The starting design is a nanobody modelled against a cupin domain protein from Gimesia, with its CDR2 and CDR3 loops making most of the contact.

Target: MTDEPEPLKDASHLYEVERTEYHAQRPGFRIIELQISPTQNVPWHFHSQIQDTFYVIEGVLKIYLQDPQEEITLNAGETYSVQPRRPHLVTNAATSSTTFLVLQGIGEYDFVPLNEEAH

Starting nanobody: QVQLVESGGGVVQAGGSLRLSCAASGSGIRVGAMAWYRQAPGNVRRLVAAIHIFFDDANYEDSVRGRFTISRDNAENTVSLQMNSLKPEDTAIYYCNVNVFLIDGSRSYTSWGQGTQVTVSS

Predicted structure:
Amino acid sequence: MTDEPEPLKDASHLYEVERTEYHAQRPGFRIIELQISPTQNVPWHFHSQIQDTFYVIEGVLKIYLQDPQEEITLNAGETYSVQPRRPHLVTNAATSSTTFLVLQGIGEYDFVPLNEEAH
Amino acid sequence: QVQLVESGGGVVQAGGSLRLSCAASGSGIRVGAMAWYRQAPGNVRRLVAAIHIFFDDANYEDSVRGRFTISRDNAENTVSLQMNSLKPEDTAIYYCNVNVFLIDGSRSYTSWGQGTQVTVSS
């Protein structure tokens, strides 16, 4: 059967967003601002070592998680943290662009994409 | 690469109905979110309605809520927009927009249809 994809050190080519801005990029720590349209998303993935902390600036972010299954909705000003190795999918639940920060750390960044065929 | 085929636009009198359709096809892909946007002359392109693979509820802009219904057929990767009680202010070019996932990984991108004109006359 299909094996898991290899961890990636740079995921910038794997999905489209409207805008990306780095506020901090230091060894073991990043703060990234993303803006996504109602149909754009960060596909299913997990990170081996780092925690993602989401902070919504504008719009509505909806995060789907596994292990265990969970759905989280974040409005502007709200946050949620995803532990290392927890699969998640990040979507926009607003009718316009959603802008959010992703605080990533502490540790070596990777991106482990997951097969979406299993819905 | 995904191919999008839009249909259903045209000219209709106020109070009438139209149904737009957009079929997405391609090998090695899965279609995620599907949406209709519109752009009136002199305005930016704005979302009309979106429907996602992971939840049943659709999102609608306020001005169309109750009059328009977005739906999808996952077997055919087709999104439709039923537009009832049409008003002159609904006149615009309507664009299909889909998010596409590659089956073998997590990569995704969006693709736009070429647009279809909807004209609502008094």
């Amino acid at each position: 059967m299909t094996d898991e994809p290899e961890p990636l050190k740079d995921a910038s080519h794997l999905y489209e967003v409207e805008r990306t801005e780095y506020h901090a990029q230091r060894p073991g720590f990043r703060i990234i601002e993303l803006q996504i349209s109602p149909t754009q998303n960060v596909p299913w993935h997990f990170h081996s070592q780092i925690q993602d902390t989401f902070y919504v600036i504008e719009g509505v972010l909806k995060i789907y998680l596994q292990d265990p299954q969970e759905e989280i909705t974040l409005n502007a000003g709200e946050t949620y943290s995803v532990q290392p190795r927890r699969p998640h999918l990040v979507t926009n639940a607003a009718t316009s662009s959603t802008t959010f920060l992703v605080l990533q750390g502490i540790g070596e960044y990777d991106f482990v994409p997951l097969n979406e065929e299993a819905h | 690469q995904v191919q999008l085929v839009e249909s259903g636009g045209g000219v209709v009198q106020a109070g009438g109905s139209l149904r737009l359709s957009c079929a997405a096809s391609g090998s090695g892909i899965r279609v995620g979110a599907m949406a209709w946007y519109r752009q009136a002359p002199g305005n930016v392109r704005r979302l009309v309605a979106a429907i996602h693979i992971f939840f049943d509820d659709a999102n609608y802009e306020d001005s169309v809520r109750g009059r328009f219904t977005i739906s999808r057929d996952n077997a055919e990767n087709t999104v439709s927009l039923q537009m009832n009680s049409l008003k002159p202010e609904d006149t615009a070019i309507y664009y299909c927009n889909v998010n596409v996932f590659l089956i073998d990984g997590s990569r995704s991108y969006t693709s736009w249809g070429q647009g279809t004109q909807v004209t609502v006359s008094s």

All structures and outcomes here are model predictions, so experiments might show something different. Numbering is sequential along each chain, and residues are the binder's unless marked as the target's.

A33, N97 and N99 gather around target T39, while R107 through T110 run alongside target H13 through E16. F54 and F55 lean on target Y64, N59 hydrogen-bonds to the backbone of target A93, and framework L47 covers target P38 and T95. Each candidate is built from and compared with the reference, the best design so far.

## Positions 97, 101 and 108

What does N97K+F101N+S108Q do? It scores far below the reference. N97 hydrogen-bonds to target T39, F101 rests on target N41 and P43, and S108 pairs backbones with target L14. The candidate cannot be placed reliably, so the harmful mutation is unknown.

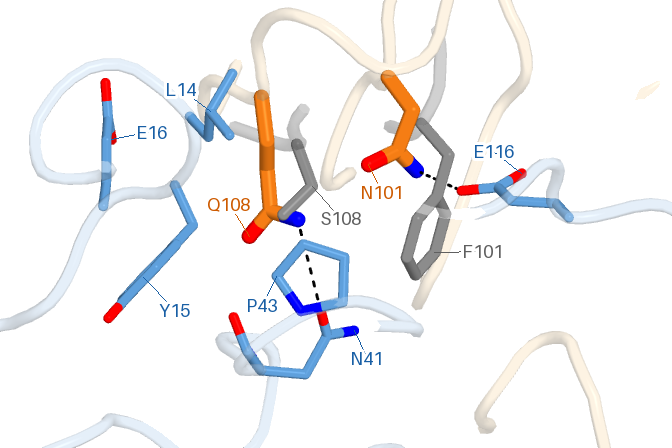
S108Q and F101N near target L14, N41 and P43, with old side chains gray, new ones orange and target residues blue. The close-ups each come from a single predicted structure, whose polar contacts are dashed; a bond that most other predictions lack is treated as absent in the text.

## Valine at 107

How does R107V fare? It scores level with the reference and is not kept. Valine loses arginine's hydrogen bond to the backbone of target H13 but still meets target L14, suggesting that the bond is dispensable.

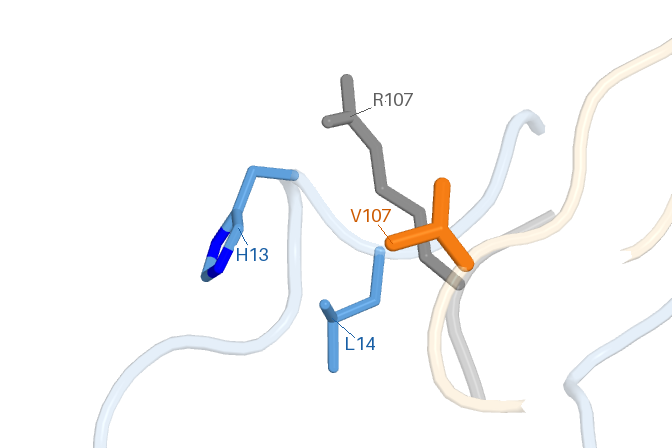
R107V beside target H13 and L14.

## Tyrosine at 110

What comes of T110Y? It falls far below the reference. Threonine hydrogen-bonds to target E16 through both backbone and side chain and sits against target Q40. With tyrosine no dependable complex emerges, perhaps because the ring is too bulky and its hydroxyl too distant to substitute.

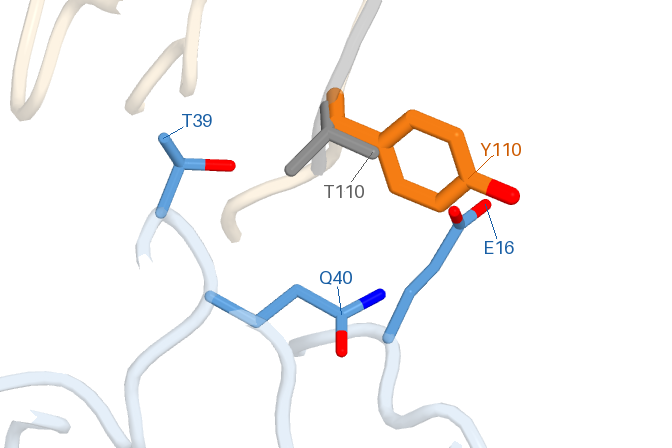
T110Y beside target E16, T39 and Q40.

## Tryptophans and an aspartate

Where does A35D+F54W+F55W+T110W land? Far below the reference, with its placement uncertain. It adds charge near target T39 and enlarges both rings at target Y64. Given the tyrosine result, T110W is a plausible culprit.

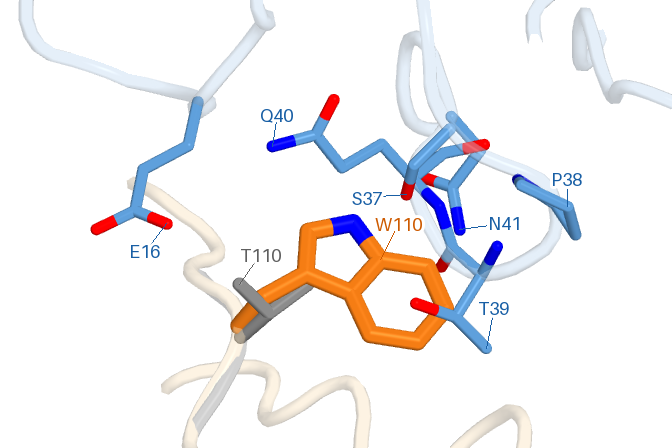
T110W overlaid on the earlier pose, near target E16, T39 and Q40.

## Asparagine at 32

How does G32N compare? It scores above the reference and replaces it. Glycine has no stable contact, whereas asparagine grazes target N41. H52 gains a hydrogen bond to the backbone of target P38, while N99 and F101 let go of target N41. The benefit may therefore be indirect.

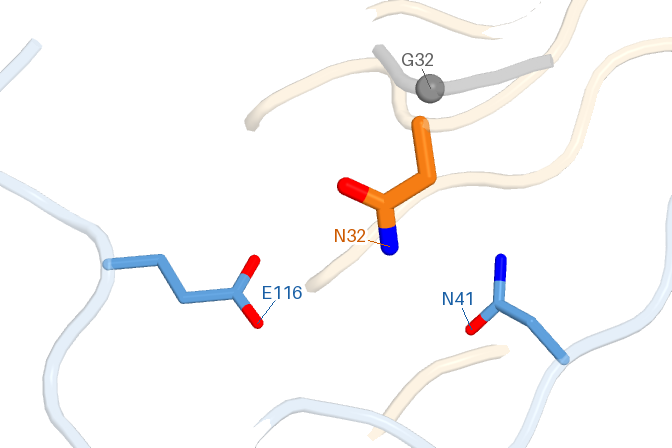
G32N near target N41 and E116.

## Positions 30, 33, 55 and 107

What follows from R30L+A33Y+F55Y+R107T? The candidate scores far below the reference. L30 settles against target E116 and E117, Y55 loses phenylalanine's contact with target K62, and T107 stays on target L14. Y33 extends beyond target T39 to target P38, possibly explaining why H52 loses its bond there.

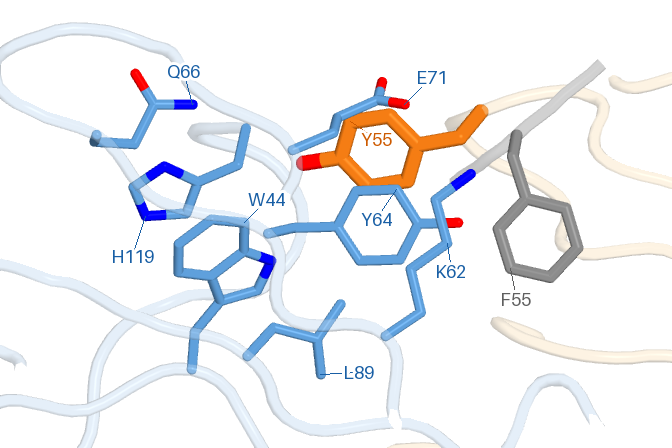
F55Y among target K62, Y64 and L89.

## Aromatics and lysines

How does R30Y+N59K+R107F+T110K do? It ends far below the reference, without a trustworthy structure. Long lysines replace short side chains that hydrogen-bond to the backbone of target A93 and A94 (N59) and to target E16 (T110). They may fit poorly, though the aromatics could also contribute.

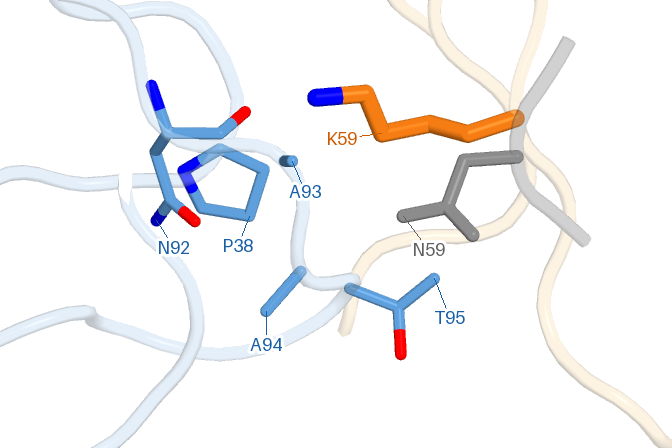
N59K near target A93, A94 and T95.

## Positions 32, 107 and 109

What happens with N32T+R107D+Y109K? It scores below the reference. T32 gains a hydrogen bond to target N41, but K109 forms no salt bridge with target E16. D107 only skims target L14, whose nonpolar surface probably suits arginine's long stem, or valine, better than a short acid.

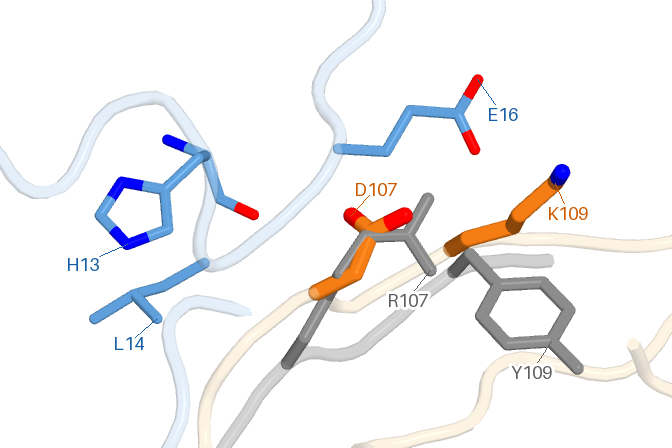
R107D and Y109K beside target H13, L14 and E16.

## A glutamine and leucines

Where does F55Q+N99L+Y109L stand? Far below the reference, with no clear binding arrangement. Glutamine removes the ring lying on target K62 and Y64, and leucine's side chain cannot reproduce N99's hydrogen bond to the backbone of target T39. Either loss could matter.

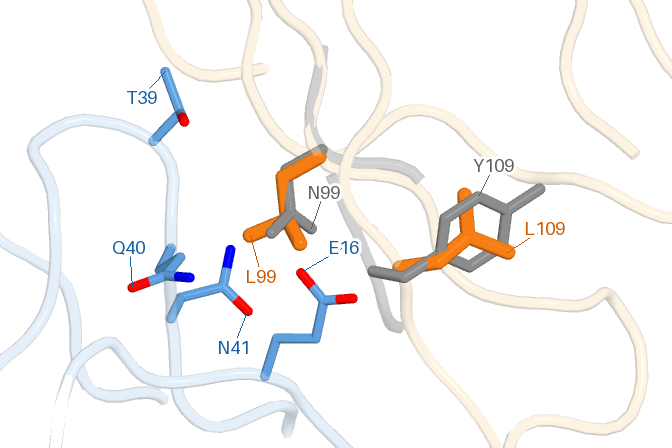
N99L and Y109L overlaid on the earlier pose, near target E16 and T39.

## Positions 59, 103 and 110

What does N59D+I103D+T110L bring? It scores below the reference. D59 loses the bonds to the backbone of target A93 and A94, plausibly because aspartate lacks asparagine's donor group. L110 keeps the backbone bond to target E16 but loses the side-chain one, and D103 gives up a faint contact with target N115.

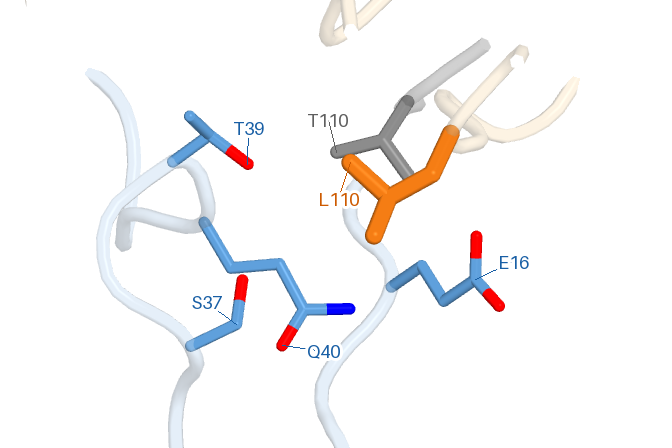
T110L beside target E16 and Q40.

## A glutamine and arginines

How does H52Q+F54R+F101R fare? It scores above the reference and is carried forward. Q52 keeps the bond to target P38 and adds contact with target T91. R101 trades contact with target P43 for a hydrogen bond to the backbone of target L114.

Residue 54 leaves target W44, Y64 and L89 for target H119. Meanwhile F55 picks up target L89, and D57 gains a salt bridge with target K62 and a hydrogen bond to target Y64. The arginines may suit the target's acidic tail, but no mutation can be credited alone.

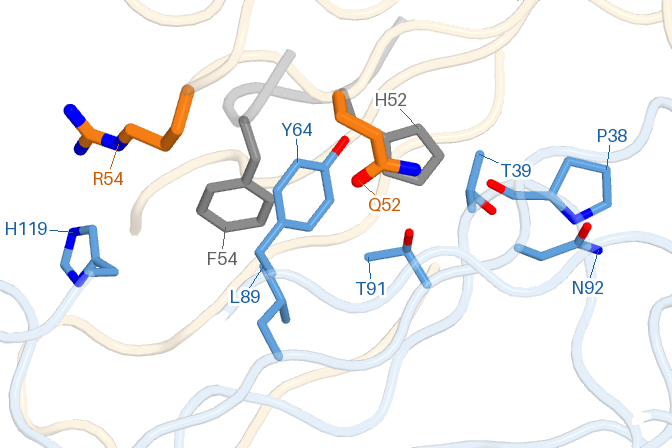
F54R and H52Q near target P38, T91 and H119.

## Positions 30, 55 and 103

What comes of R30I+F55Y+I103F? It roughly ties with the reference, which stays. Y55 preserves the contacts with target Y64 and L89 and adds a hydrogen bond to target W44, so tyrosine appears tolerable here. I30 and F103 merely brush the target's tail.

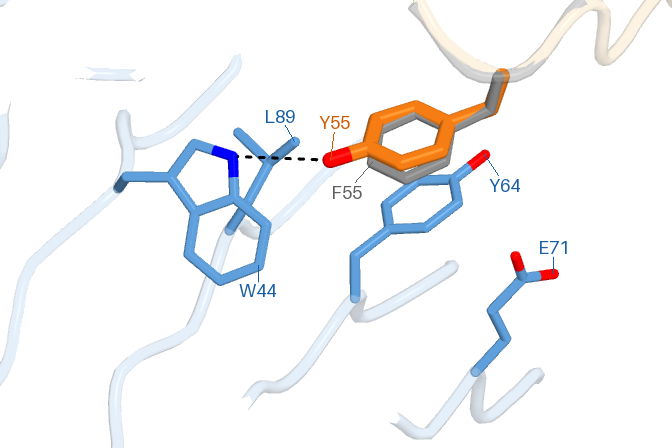
F55Y among target W44, Y64 and L89.

## Positions 53, 101, 106 and 109

How does I53F+R101N+S106G+Y109F compare? It scores about even with the reference and is set aside. N101 loses the bond to target L114 and F109 loosens from target E16, while N59 regains its bond to target A93. These effects may cancel.

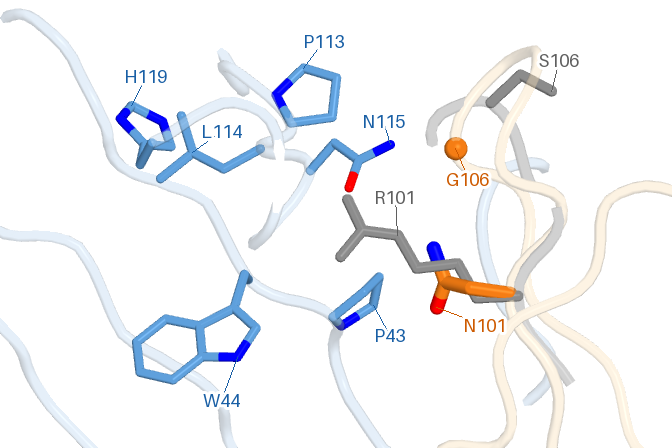
R101N and S106G, with target P43, P113 and L114.

## Leucine at 103

What does I103L do? It scores about the same, leaving the reference unchanged. Neither side chain holds a lasting contact with the target, which fits a neutral swap.

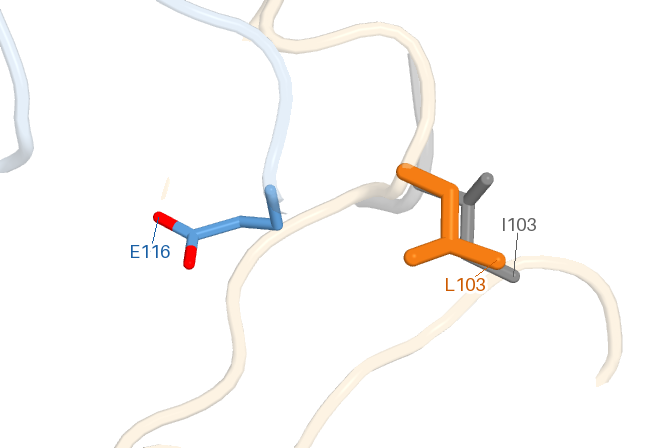
I103L, with target E116.

## Aromatics across the loops

Where does M34Y+F55W+N97Y+R101W land? It drops far below the reference and cannot be positioned with confidence. Large rings replace N97 and R101, which hydrogen-bond to target T39 and L114 respectively. Crowding and lost bonds are both possible causes.

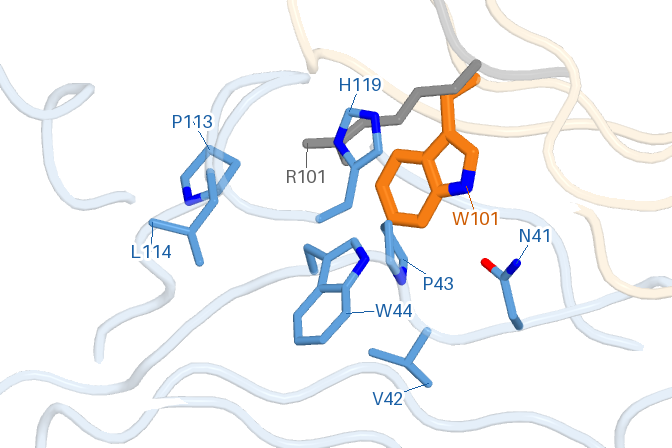
R101W overlaid on the earlier pose, near target P43, W44 and L114.

## Positions 58, 103, 105 and 106

What follows from A58T+I103L+G105T+S106G? It scores above the reference and takes its place. T58 and L103 stay clear of stable contact, T105 newly grazes target L14, and G106 grazes it as serine does. These contacts explain little, but N59 now bonds to the backbone of both target A93 and A94, hinting at a change in loop shape or seating.

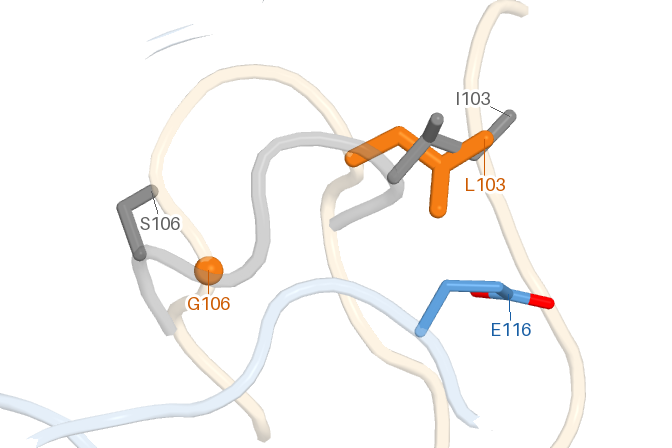
S106G and I103L, with target E116.

## Positions 33, 55, 101 and 110

How does A33T+F55W+R101P+T110I do? It scores far below the reference. T33 stays on target T39 and W55 adds contact with target W44, but P101 loses the bond to target L114 and I110 its bonds to target E16. Q52 also releases target P38. Extra packing apparently cannot replace these polar links.

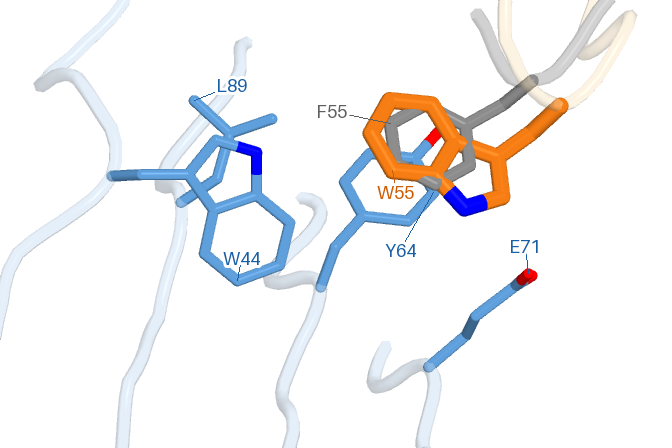
F55W among target W44, Y64 and L89.

## Positions 33, 54 and 99

What happens with A33D+R54S+N99Y? The result is far below the reference. S54 gives up arginine's salt bridge with target E116, D33 puts charge against target T39, and Y99 bonds to the target backbone at N41 instead of T39. R30's bridge to target E117 and Q52's bond to target P38 also vanish, suggesting wider disruption.

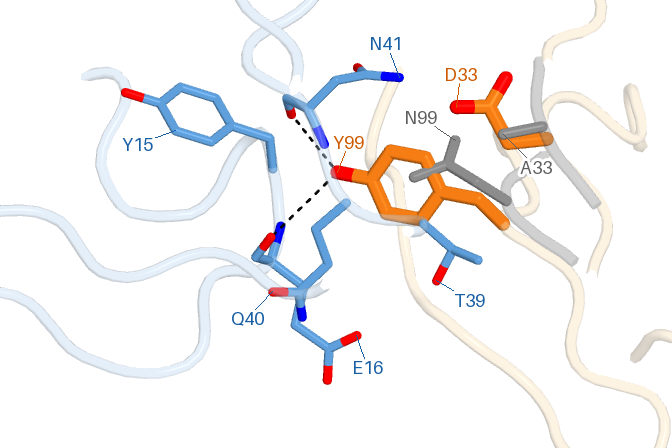
N99Y and A33D near target T39, Q40 and N41.

## What this target wants

The best design carries G32N, H52Q+F54R+F101R and A58T+I103L+G105T+S106G. It scores far above the start, with a confidently predicted interface.

Final nanobody: QVQLVESGGGVVQAGGSLRLSCAASGSGIRVNAMAWYRQAPGNVRRLVAAIQIRFDDTNYEDSVRGRFTISRDNAENTVSLQMNSLKPEDTAIYYCNVNVRLLDTGRSYTSWGQGTQVTVSS

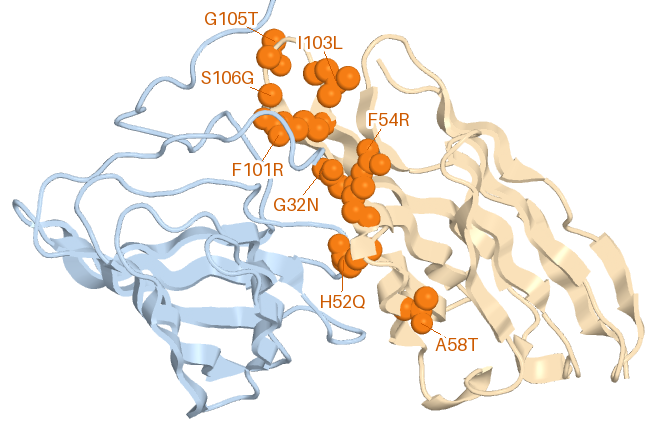
The final complex, with the target pale blue, the binder pale orange and mutated side chains as orange spheres.

The predictions favor compact side chains at the centre: A33, N97 and N99 around target T39, and T110 hydrogen-bonding to target E16. Around these, Q52, N59 and the backbone of S108 bond to the target's backbone. Nonpolar contact comes from L47 on target P38 and T95, a phenylalanine-sized ring at 55 on target Y64 and L89, and an aliphatic surface at 107 on target L14. Opposite charges complete the modelled interface, with D57 facing target K62, and R30 and R54 facing the acidic tail around target E116. Positions 101 and 103 seem more tolerant.

The predictions argue against bulk or charge around target T39, and against trading the hydrogen bonds of N59 or T110 for packing. The evidence is firmest for T110Y, which is tested alone, while the other warnings rest on combined mutations.